The target is a bacterial NTP transferase domain-containing protein: MKAIILAAGKGSRLGEYTKGNPKCLLRLGNETVLEREIRLLQEAGISRRDIYVVGGYKHEMLENIAPNMIVNMEYDKKDNSYSLGLALQTVYDDDVLILDADLCFDRELLEEIIDYPQKNVLLSKVSNDLEESTGIVTSEDGMVQAIGKKYQNTGFVYISIFKVGRETILSFRDALLSERSEKTWYPLAITEICKDYKFFNLTTKKRWHEIDFVEDYLETIELFQLGEKR

The starting design is an 82-residue minibinder: VRRFRVEPAQDLPDDEDFDWDGELIVDDDVEEDDEGLPVVMVDLNGNERPFRALVVLEVKGQQYVLLQAPDGAMYPFRSEEL

Co-folded model of the target and the binder:
């Protein structure tokens, strides 16, 4: 299995507070967010040589951390659908795990999705109370029908981690790089290929937090007990 | 110069040459640019390290500053002006 970390995002809400520096360089104790994600991927059994980071604005700052770098030079004009599609031009010969570069979680969360028998899997939490979250619409048998921010109160919140089986990659890559999708967020492409490929919704109860705003960062420090000497 | 008492908002790795608790020294003659405000942290032993202050904000009555080290890593500190 190979992994792709999406770190090419432009114009995040936290970007105002970081002076445009990649938020994956925020410290979580003795490591950056990016270093932590790479370490946990390795501990979950993905070799360092099989981990790819997609960079964009200020990607040079990531070069000493990233095992393999792919650069979206169109980061000001094209969104993370394009970033991921670009990476899948290189990473296409194995199953792939995809994650955003703004997450903090336990290793066990990765093991749950990596070891899951189905090849096309979205990771989520059960929740009905998160505004501006990314909802997953599922059938009664757990099959994904759609994903996106327009799907509110679905009972499932996508947590920015998913895997795609090797046999699905070509069709997914084509959807991501299409003129319809390249200026959008990648859930649009997932919704499109769900018409032809089975995706499963896997829920987790493991610790997880995203770092989208400064309060999220402080909450992450508290949740993962990084703010106390022990 | 302005002085701020600072302490890390998280556990940081041990460093034999620098304590992360100390004072942040802000030179009144130095102006903020698009990359932040150049500042110096002085630990309790008098050791100095350069940072860039990226933002100062208040959360639940506690003031924080986000500091960037020269390697690009960003650190949250609790702060109080002296």
């Amino acid at each position: 299995m190979k992994a792709i970390i999406l770190a090419a995002g432009k114009g995040s809400r936290l970007g105002e507070y970081t002076k445009g520096n990649p938020k994956c360089l925020l410290r979580l104790g003795n490591e950056t967010v990016l270093e932590r994600e790479i370490r946990l991927l390795q501990e979950a059994g993905i070799s360092r040589r099989d981990i790819y980071v997609v960079g964009g604005y200020k990607h040079e700052m990531l070069e000493n951390i990233a095992p393999n770098m792919i650069v979206n030079m169109e980061y000001d004009k094209k969104d993370n659908s394009y970033s991921l599609g670009l990476a899948l031009q290189t990473v296409y010969d194995d199953d792939v795990l995809i994650l955003d570069a703004d997450l903090c979680f336990d290793r066990e969360l990765l093991e749950e999705i990596i070891d899951y028998p189905q090849k096309n899997v979205l990771l989520s939490k059960v929740s009905n109370d998160l505004e501006e979250s990314t909802g997953i619409v599922t059938s009664e048998d757990g099959m994904v029908q759609a994903i996106g921010k327009k799907y509110q109160n679905t009972g499932f919140v996508y947590i920015s981690i998913f895997k795609v089986g090797r046999e699905t990659i070509l069709s997914f890559r084509d959807a991501l790089l299409s003129e319809r999708s390249e200026k959008t967020w990648y859930p649009l492409a997932i919704t499109e290929i769900c018409k032809d490929y089975k995706f499963f919704n896997l829920t987790t109860k493991k610790r997880w937090h995203e770092i989208d705003f400064v309060e999220d960062y402080l909450e992450t420090i508290e949740l993962f007990q990084l703010g106390e000497k022990r | 110069v302005r002085r701020f008492r600072v302490e890390p908002a998280q556990d940081l790795p041990d460093d034999e040459d620098f304590d992360w608790d100390g004072e942040l020294i802000v030179d009144d003659d130095v102006e903020e640019d698009d990359e932040g405000l150049p500042v110096v942290m002085v630990d309790l032993n008098g050791n100095e390290r350069p940072f860039r202050a990226l933002v100062v904000l208040e959360v639940k009555g506690q003031q924080y500053v986000l500091l960037q080290a020269p390697d690009g890593a960003m650190y949250p500190f609790r702060s109080e002006e002296l």

The site on the target includes a stretch of loop and helix from Tyr17 to Asn30, nearby Lys58, and a helix carrying Val214, Tyr217, Leu218 and Ile221 that leads into a loop at Leu226. All structures and outcomes here are computed predictions of this interface, not measurements. Each candidate is built on the best design so far, called the template, and compared with it.

## Candidate 1

G36E and G72L replace glycines that graze the target, while L66K replaces a leucine resting on target Leu26. When this set is modeled, the complex is severely destabilized. No reliable pose emerges. Placing a charge against Leu26 may be costly, though the glycine substitutions could also contribute.

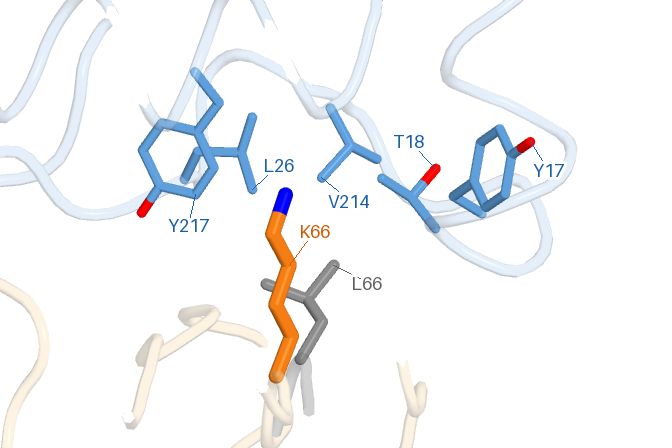
L66K is overlaid on the template pose near target Thr18, Leu26 and Tyr217, with the old side chain gray, the new one orange and target residues blue. Here and below, any dashes link polar atoms that lie close in one sampled model; the text goes by what most predictions agree on, which may be fewer bonds.

## Candidate 2

E32K and E35I replace the binder's salt-bridge partners for target Lys19 and Lys58, and L66N alters its contact with target Leu26. Predicted binding is far worse than the template's, and the pose is uncertain. Lost charge pairing and lost hydrophobic surface are both plausible causes.

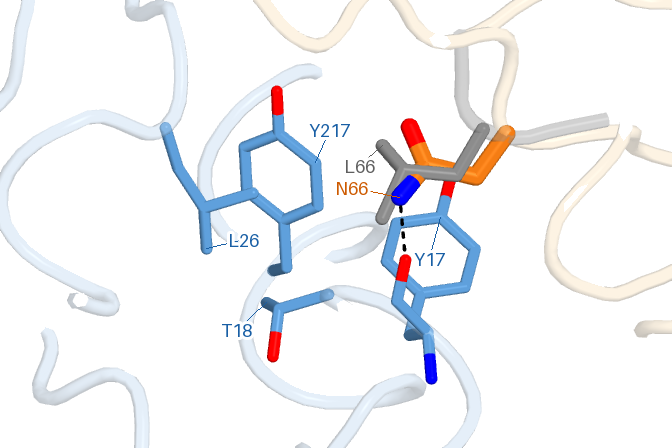
L66N is shown with target Thr18, Leu26 and Tyr217.

## Candidate 3

Q10L replaces a glutamine that hydrogen-bonds to the backbone of target Arg27 and Gly29 and lies against Ile221. P13E, L54K and P76A alter contacts with target Asn30, Thr18/Lys19 and Tyr217, respectively. In the model, this mutant looks like a big step backward. Without a dependable pose the cause is unclear, although binder Lys54 might repel target Lys19.

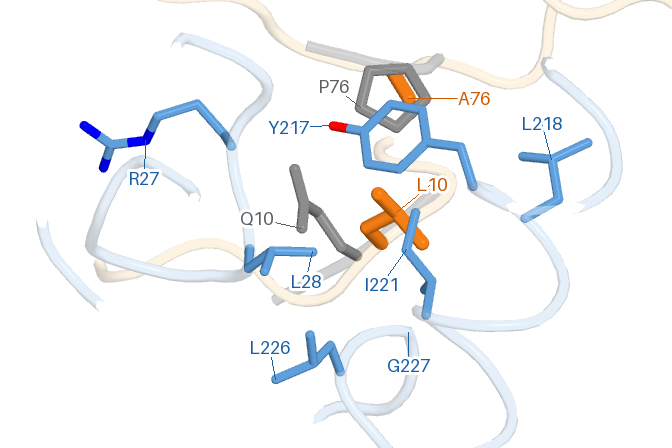
Q10L and P76A are overlaid on the template pose near target Arg27, Tyr217 and Ile221.

## Candidate 4

Q10R changes the same glutamine, alongside D11A (against target Leu226), E35D (paired with target Lys58) and A73L (against target Arg27). If we introduce these, we see looser predicted binding. The pose is unresolved, but binder Arg10 may sit poorly between the target's positive Arg27 and nonpolar Ile221.

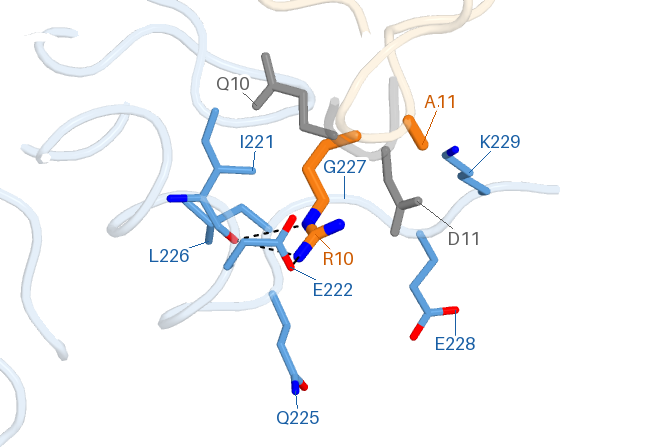
Q10R and D11A are shown with target Ile221, Leu226 and Glu228.

## Candidate 5

A9N replaces an alanine skimming target Ile221 and Gly227, while Q10K and E35D revisit the glutamine and the salt bridge. According to the prediction, the binder becomes worse at holding the target, with no trustworthy pose. Candidates 4 and 5 share a positive residue 10 and a shortened acid at 35, so either could be responsible.

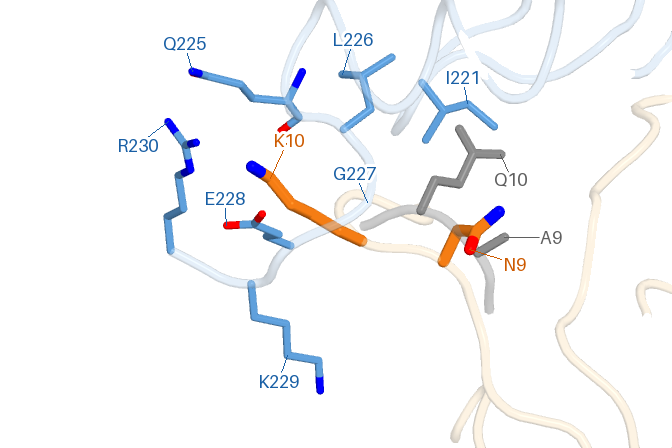
Q10K and A9N are overlaid on the template pose near target Ile221, Leu226 and Gly227.

## Candidate 6

M74L alters binder strand 6, where Met74 nestles among target Thr18, Asn21, Leu25 and Leu26 and forms backbone hydrogen bonds with Leu25 and Arg27. Our calculations indicate that it strongly disfavors complex formation on this template. No firm pose results, and the contacts do not explain why so mild a substitution costs so much.

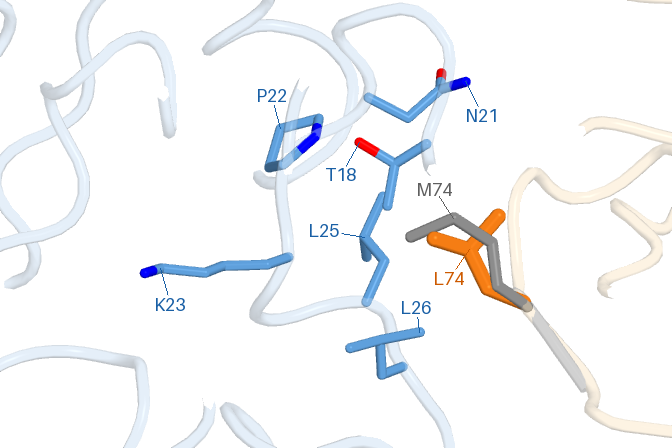
M74L is shown with target Thr18, Asn21, Leu25 and Leu26.

## Candidate 7

D11E, L54F, Y64F and L66R change residues touching target Leu226, Thr18/Lys19, Leu218 and Leu26, respectively. When they are modeled, the complex is greatly destabilized and its pose is uncertain. A polar replacement for binder Leu66 is again a suspect.

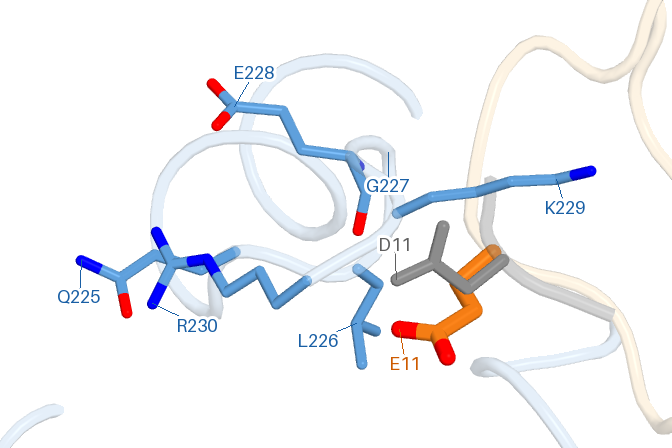
D11E is overlaid on the template pose near target Leu226, Glu228 and Lys229.

## Candidate 8

A9F and G36H enlarge residues at the edge of the interface, while P13E and Y75W alter contacts with target Asn30 and Arg27. Predicted binding is worse than the template's. Crowding is conceivable, but there is no reliable pose to confirm it.

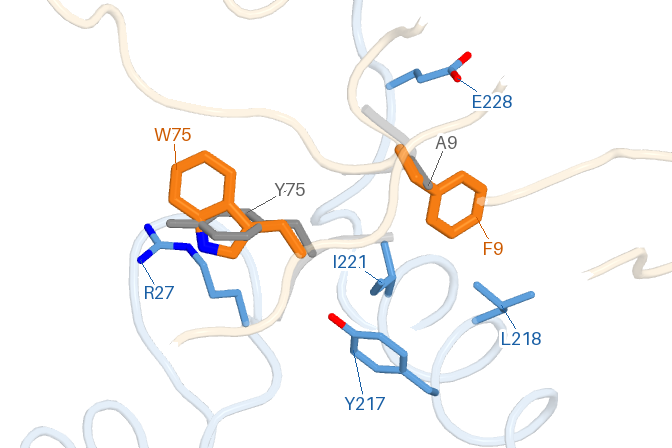
A9F and Y75W are shown with target Arg27, Tyr217 and Ile221.

## Candidate 9

M74S shortens the side chain lying among target Thr18, Asn21, Leu25 and Leu26. As modeled, this mutant looks like a major step backward. The pose is unresolved, but serine is probably too small and polar to cover those leucines.

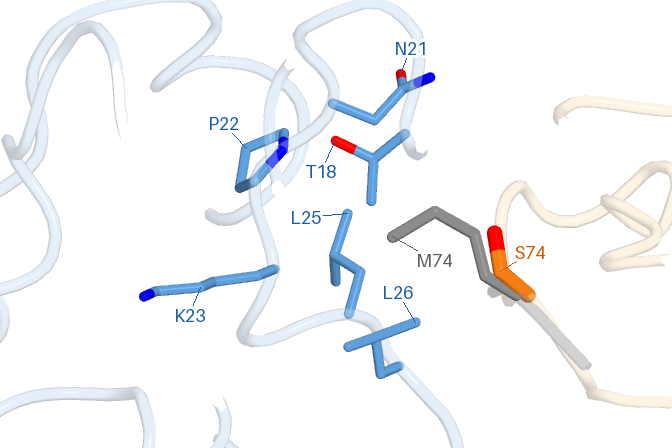
M74S is overlaid on the template pose near target Asn21, Leu25 and Leu26.

## Candidate 10

L54F and L57E replace leucines against target Thr18/Lys19 and Val214, and G72L replaces a glycine brushing target Leu25 and Met61. If we introduce them, we expect looser binding. No dependable pose emerges, though binder Glu57 seems a poor partner for nonpolar target Val214.

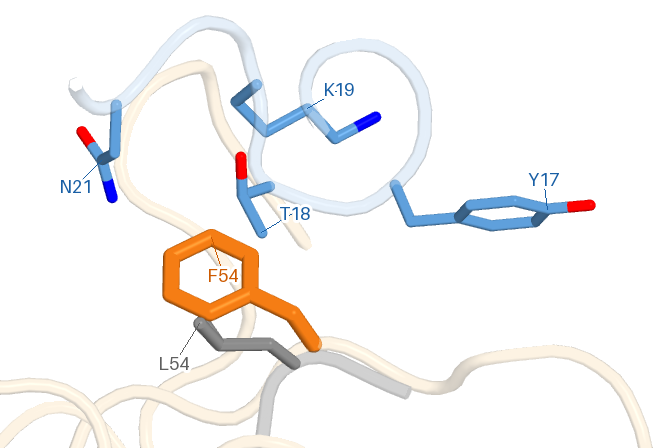
L54F is shown with target Tyr17, Thr18 and Lys19.

## Candidate 11

Q10R returns with L57I, V59Y and L66H, which alter contacts with target Val214, Glu215/Leu218 and Leu26. According to the prediction, the binder becomes much worse at holding the target. The pose is uncertain, and the recurring changes at binder positions 10 and 66 cannot be separated from the rest.

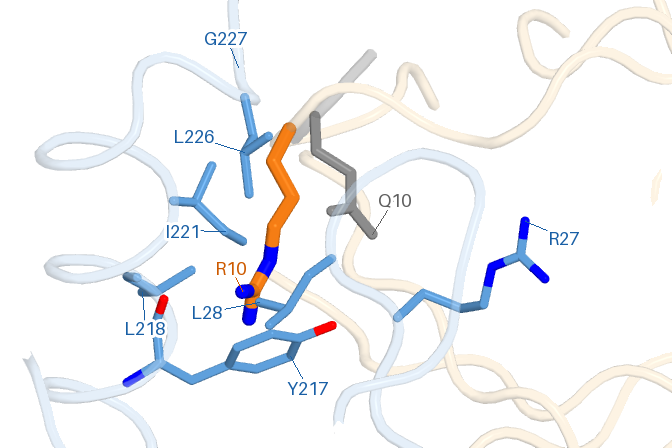
Q10R is overlaid on the template pose near target Arg27, Leu28 and Ile221.

## Candidate 12

L54S alone changes the leucine lying against target Thr18 and Lys19. Our calculations indicate that it disfavors complex formation, leaving no firm pose. Serine probably cannot cover the threonine's methyl group and the lysine's hydrocarbon stem as leucine does.

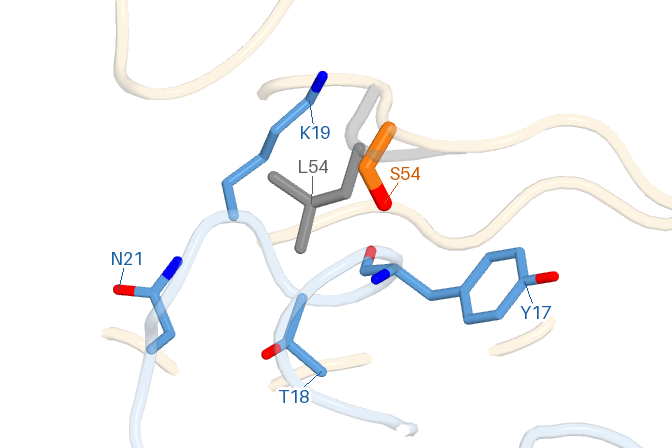
L54S is overlaid on the template pose near target Thr18, Lys19 and Asn21.

## Candidate 13

Q10V replaces the glutamine that hydrogen-bonds to the backbone of target Arg27 and Gly29. When it is modeled, the complex is greatly stabilized. Val10 gives up those bonds and settles against target Leu28, Gly29, Ile221 and Leu226, while binder Asp11 gains a hydrogen bond to the backbone of target Arg230.

This largely hydrophobic patch apparently suits a compact nonpolar residue better than an amide. Leucine appeared here in candidate 3, but its companion substitutions prevent a fair comparison. Q10V is carried into the new template.

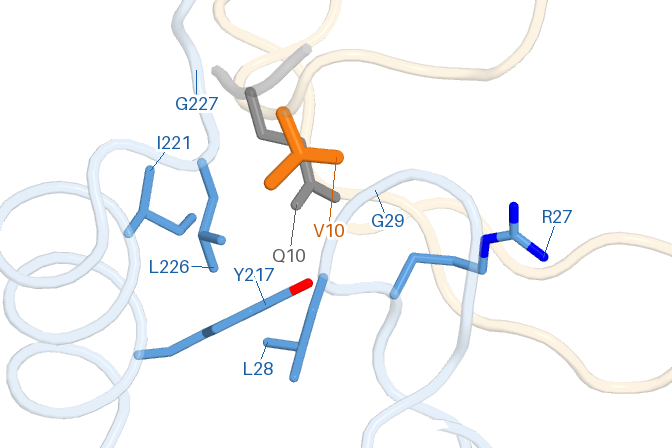
Q10V is shown with target Leu28, Gly29, Ile221 and Leu226.

## Candidate 14

M74L revisits the residue beside target Leu25 and Leu26, P76V changes the one against target Tyr217, and R78K changes one with no persistent target contact. Predicted binding is better than the template's, and all three are carried forward.

Leu74 keeps the backbone bonds to target Leu25 and Arg27, and Val76 still meets target Tyr217. Binder Leu66 trades target Leu26 for Thr18, Leu57 reaches target Phe213, and Asp11 releases target Arg230. Since M74L alone was unfavorable earlier, its effect probably depends on Val10 or its companions. No single substitution can take the credit.

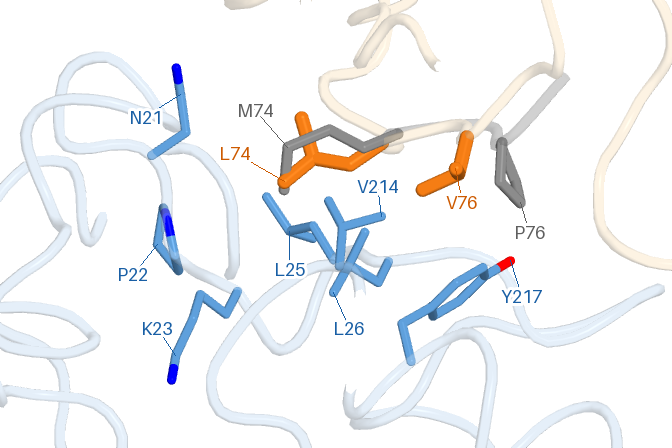
M74L and P76V are shown with target Leu25, Leu26 and Tyr217.

## Candidate 15

V59L lengthens a side chain touching target Glu215 and Leu218. In the model, this mutant looks like a wash. Leu59 exchanges target Leu218 for Val214. Elsewhere, binder Asp21 pairs with target Lys229 and Leu74 touches target Thr18, but Leu57 loses target Phe213. Gains and losses seem to cancel, and the template keeps Val59.

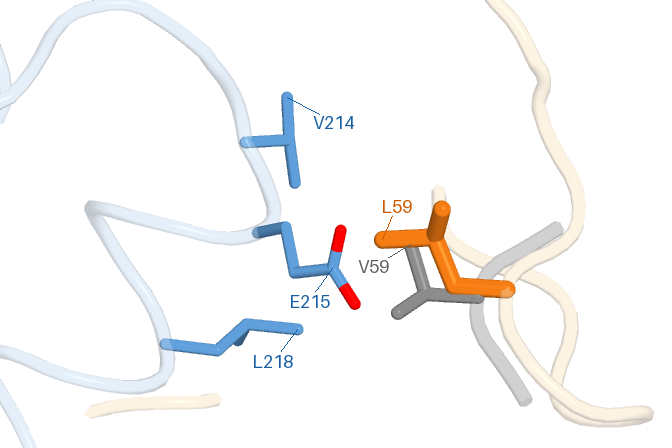
V59L is shown with target Val214, Glu215 and Leu218.

## Candidate 16

D11W replaces an aspartate that bonds through its backbone to target Leu226 and lies near target Glu228. V55N and A73L alter contacts with target Tyr17 and Arg27, while F4Y has no lasting contact to alter. If we introduce all four, we see tighter predicted binding, so they join the template.

Trp11 keeps the backbone bond and lies against target Glu228 and Lys229. Binder Leu73 and Leu12 both touch target Arg27, whereas Asn55 only grazes target Tyr17. Replacing charge repulsion with a broad aromatic contact plausibly helps, although D11W is never tested alone.

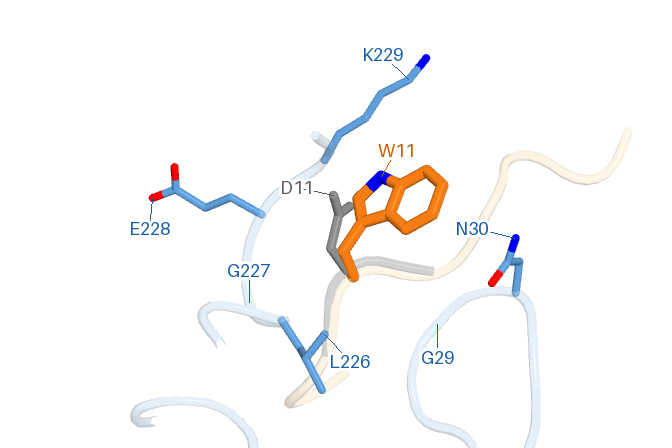
D11W is shown with target Leu226, Glu228 and Lys229.

## Candidate 17

D34W changes a residue skimming target Lys19, while L54Y, V59K and Y75D alter contacts with target Thr18/Lys19, Glu215/Leu218 and Arg27. According to the prediction, the binder becomes far worse at holding the target.

Trp34 and Tyr54 hydrogen-bond to target Tyr57 and Asn21, and Lys59 and Asp75 form salt bridges with target Glu215 and Arg27. However, Lys59 leaves target Leu218, Val10 loses target Leu28 and Leu226, and Trp11 loses its backbone bond. The new polar contacts, which must compete with water, apparently cannot repay these losses.

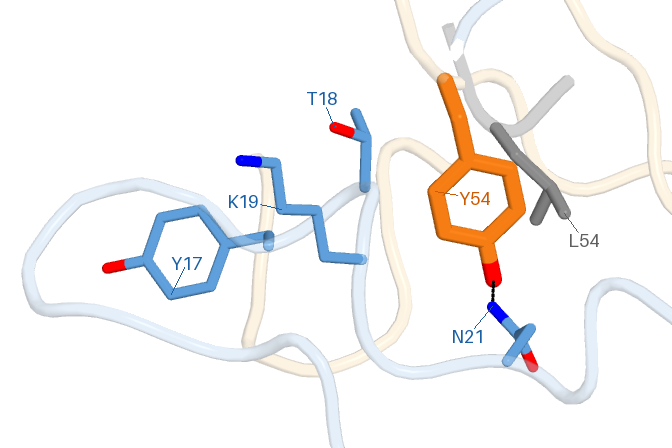
L54Y is shown with target Tyr17, Thr18 and Asn21.

## Candidate 18

L54V shortens the contact with target Thr18/Lys19, L73N and Y75I replace partners of target Arg27, and L74E changes the residue against target Leu25 and Leu26. Our calculations indicate that the set strongly disfavors complex formation. No reliable pose remains, and burying binder Glu74 against leucines is a likely contributor.

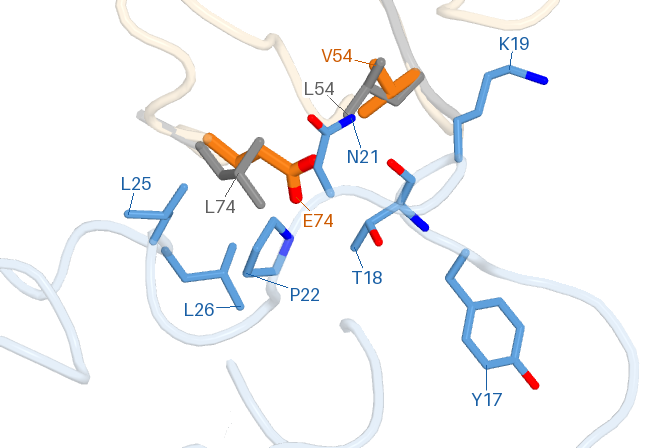
L74E and L54V are overlaid on the template pose near target Thr18, Leu25 and Leu26.

## The resulting design

Candidate 16 is the best overall, combining F4Y, Q10V, D11W, V55N, A73L, M74L, P76V and R78K: VRRYRVEPAVWLPDDEDFDWDGELIVDDDVEEDDEGLPVVMVDLNGNERPFRALNVLEVKGQQYVLLQAPDGLLYVFKSEEL

Its interface is predicted with confidence, and its computed binding is far better than that of the starting design.

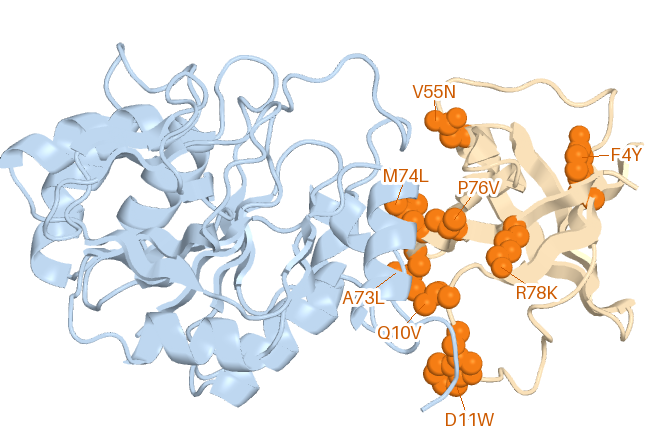
The final complex has the target in pale blue, the binder in pale orange and the substituted side chains as orange spheres.

The predictions most clearly favor a compact hydrophobic residue at binder position 10, where valine meets target Leu28, Ile221 and Leu226. Beside it, they favor keeping the backbone bond from position 11 to target Leu226, and they accommodate tryptophan there. Binder strand 6 supplies another anchor. Position 74 pairs with the target backbone and calls for a sizable nonpolar side chain, leucine in the final context. Leu73 and Tyr75 meet target Arg27, and Val76 meets target Tyr217.

The favored design also keeps binder Leu54 and Leu66 against target Thr18, and Leu57, Val59 and Tyr64 along the target helix. Binder Glu32 and Glu35 pair with target Lys19 and Lys58, and Gln68 hydrogen-bonds to target Asn21, though none is tested alone.

The predictions argue against serine at binder positions 54 and 74. Less certainly, since these changes come in groups, they disfavor positive charge at 10, polar residues at 66, acids at 57 or 74, and salt bridges gained at the expense of hydrophobic packing.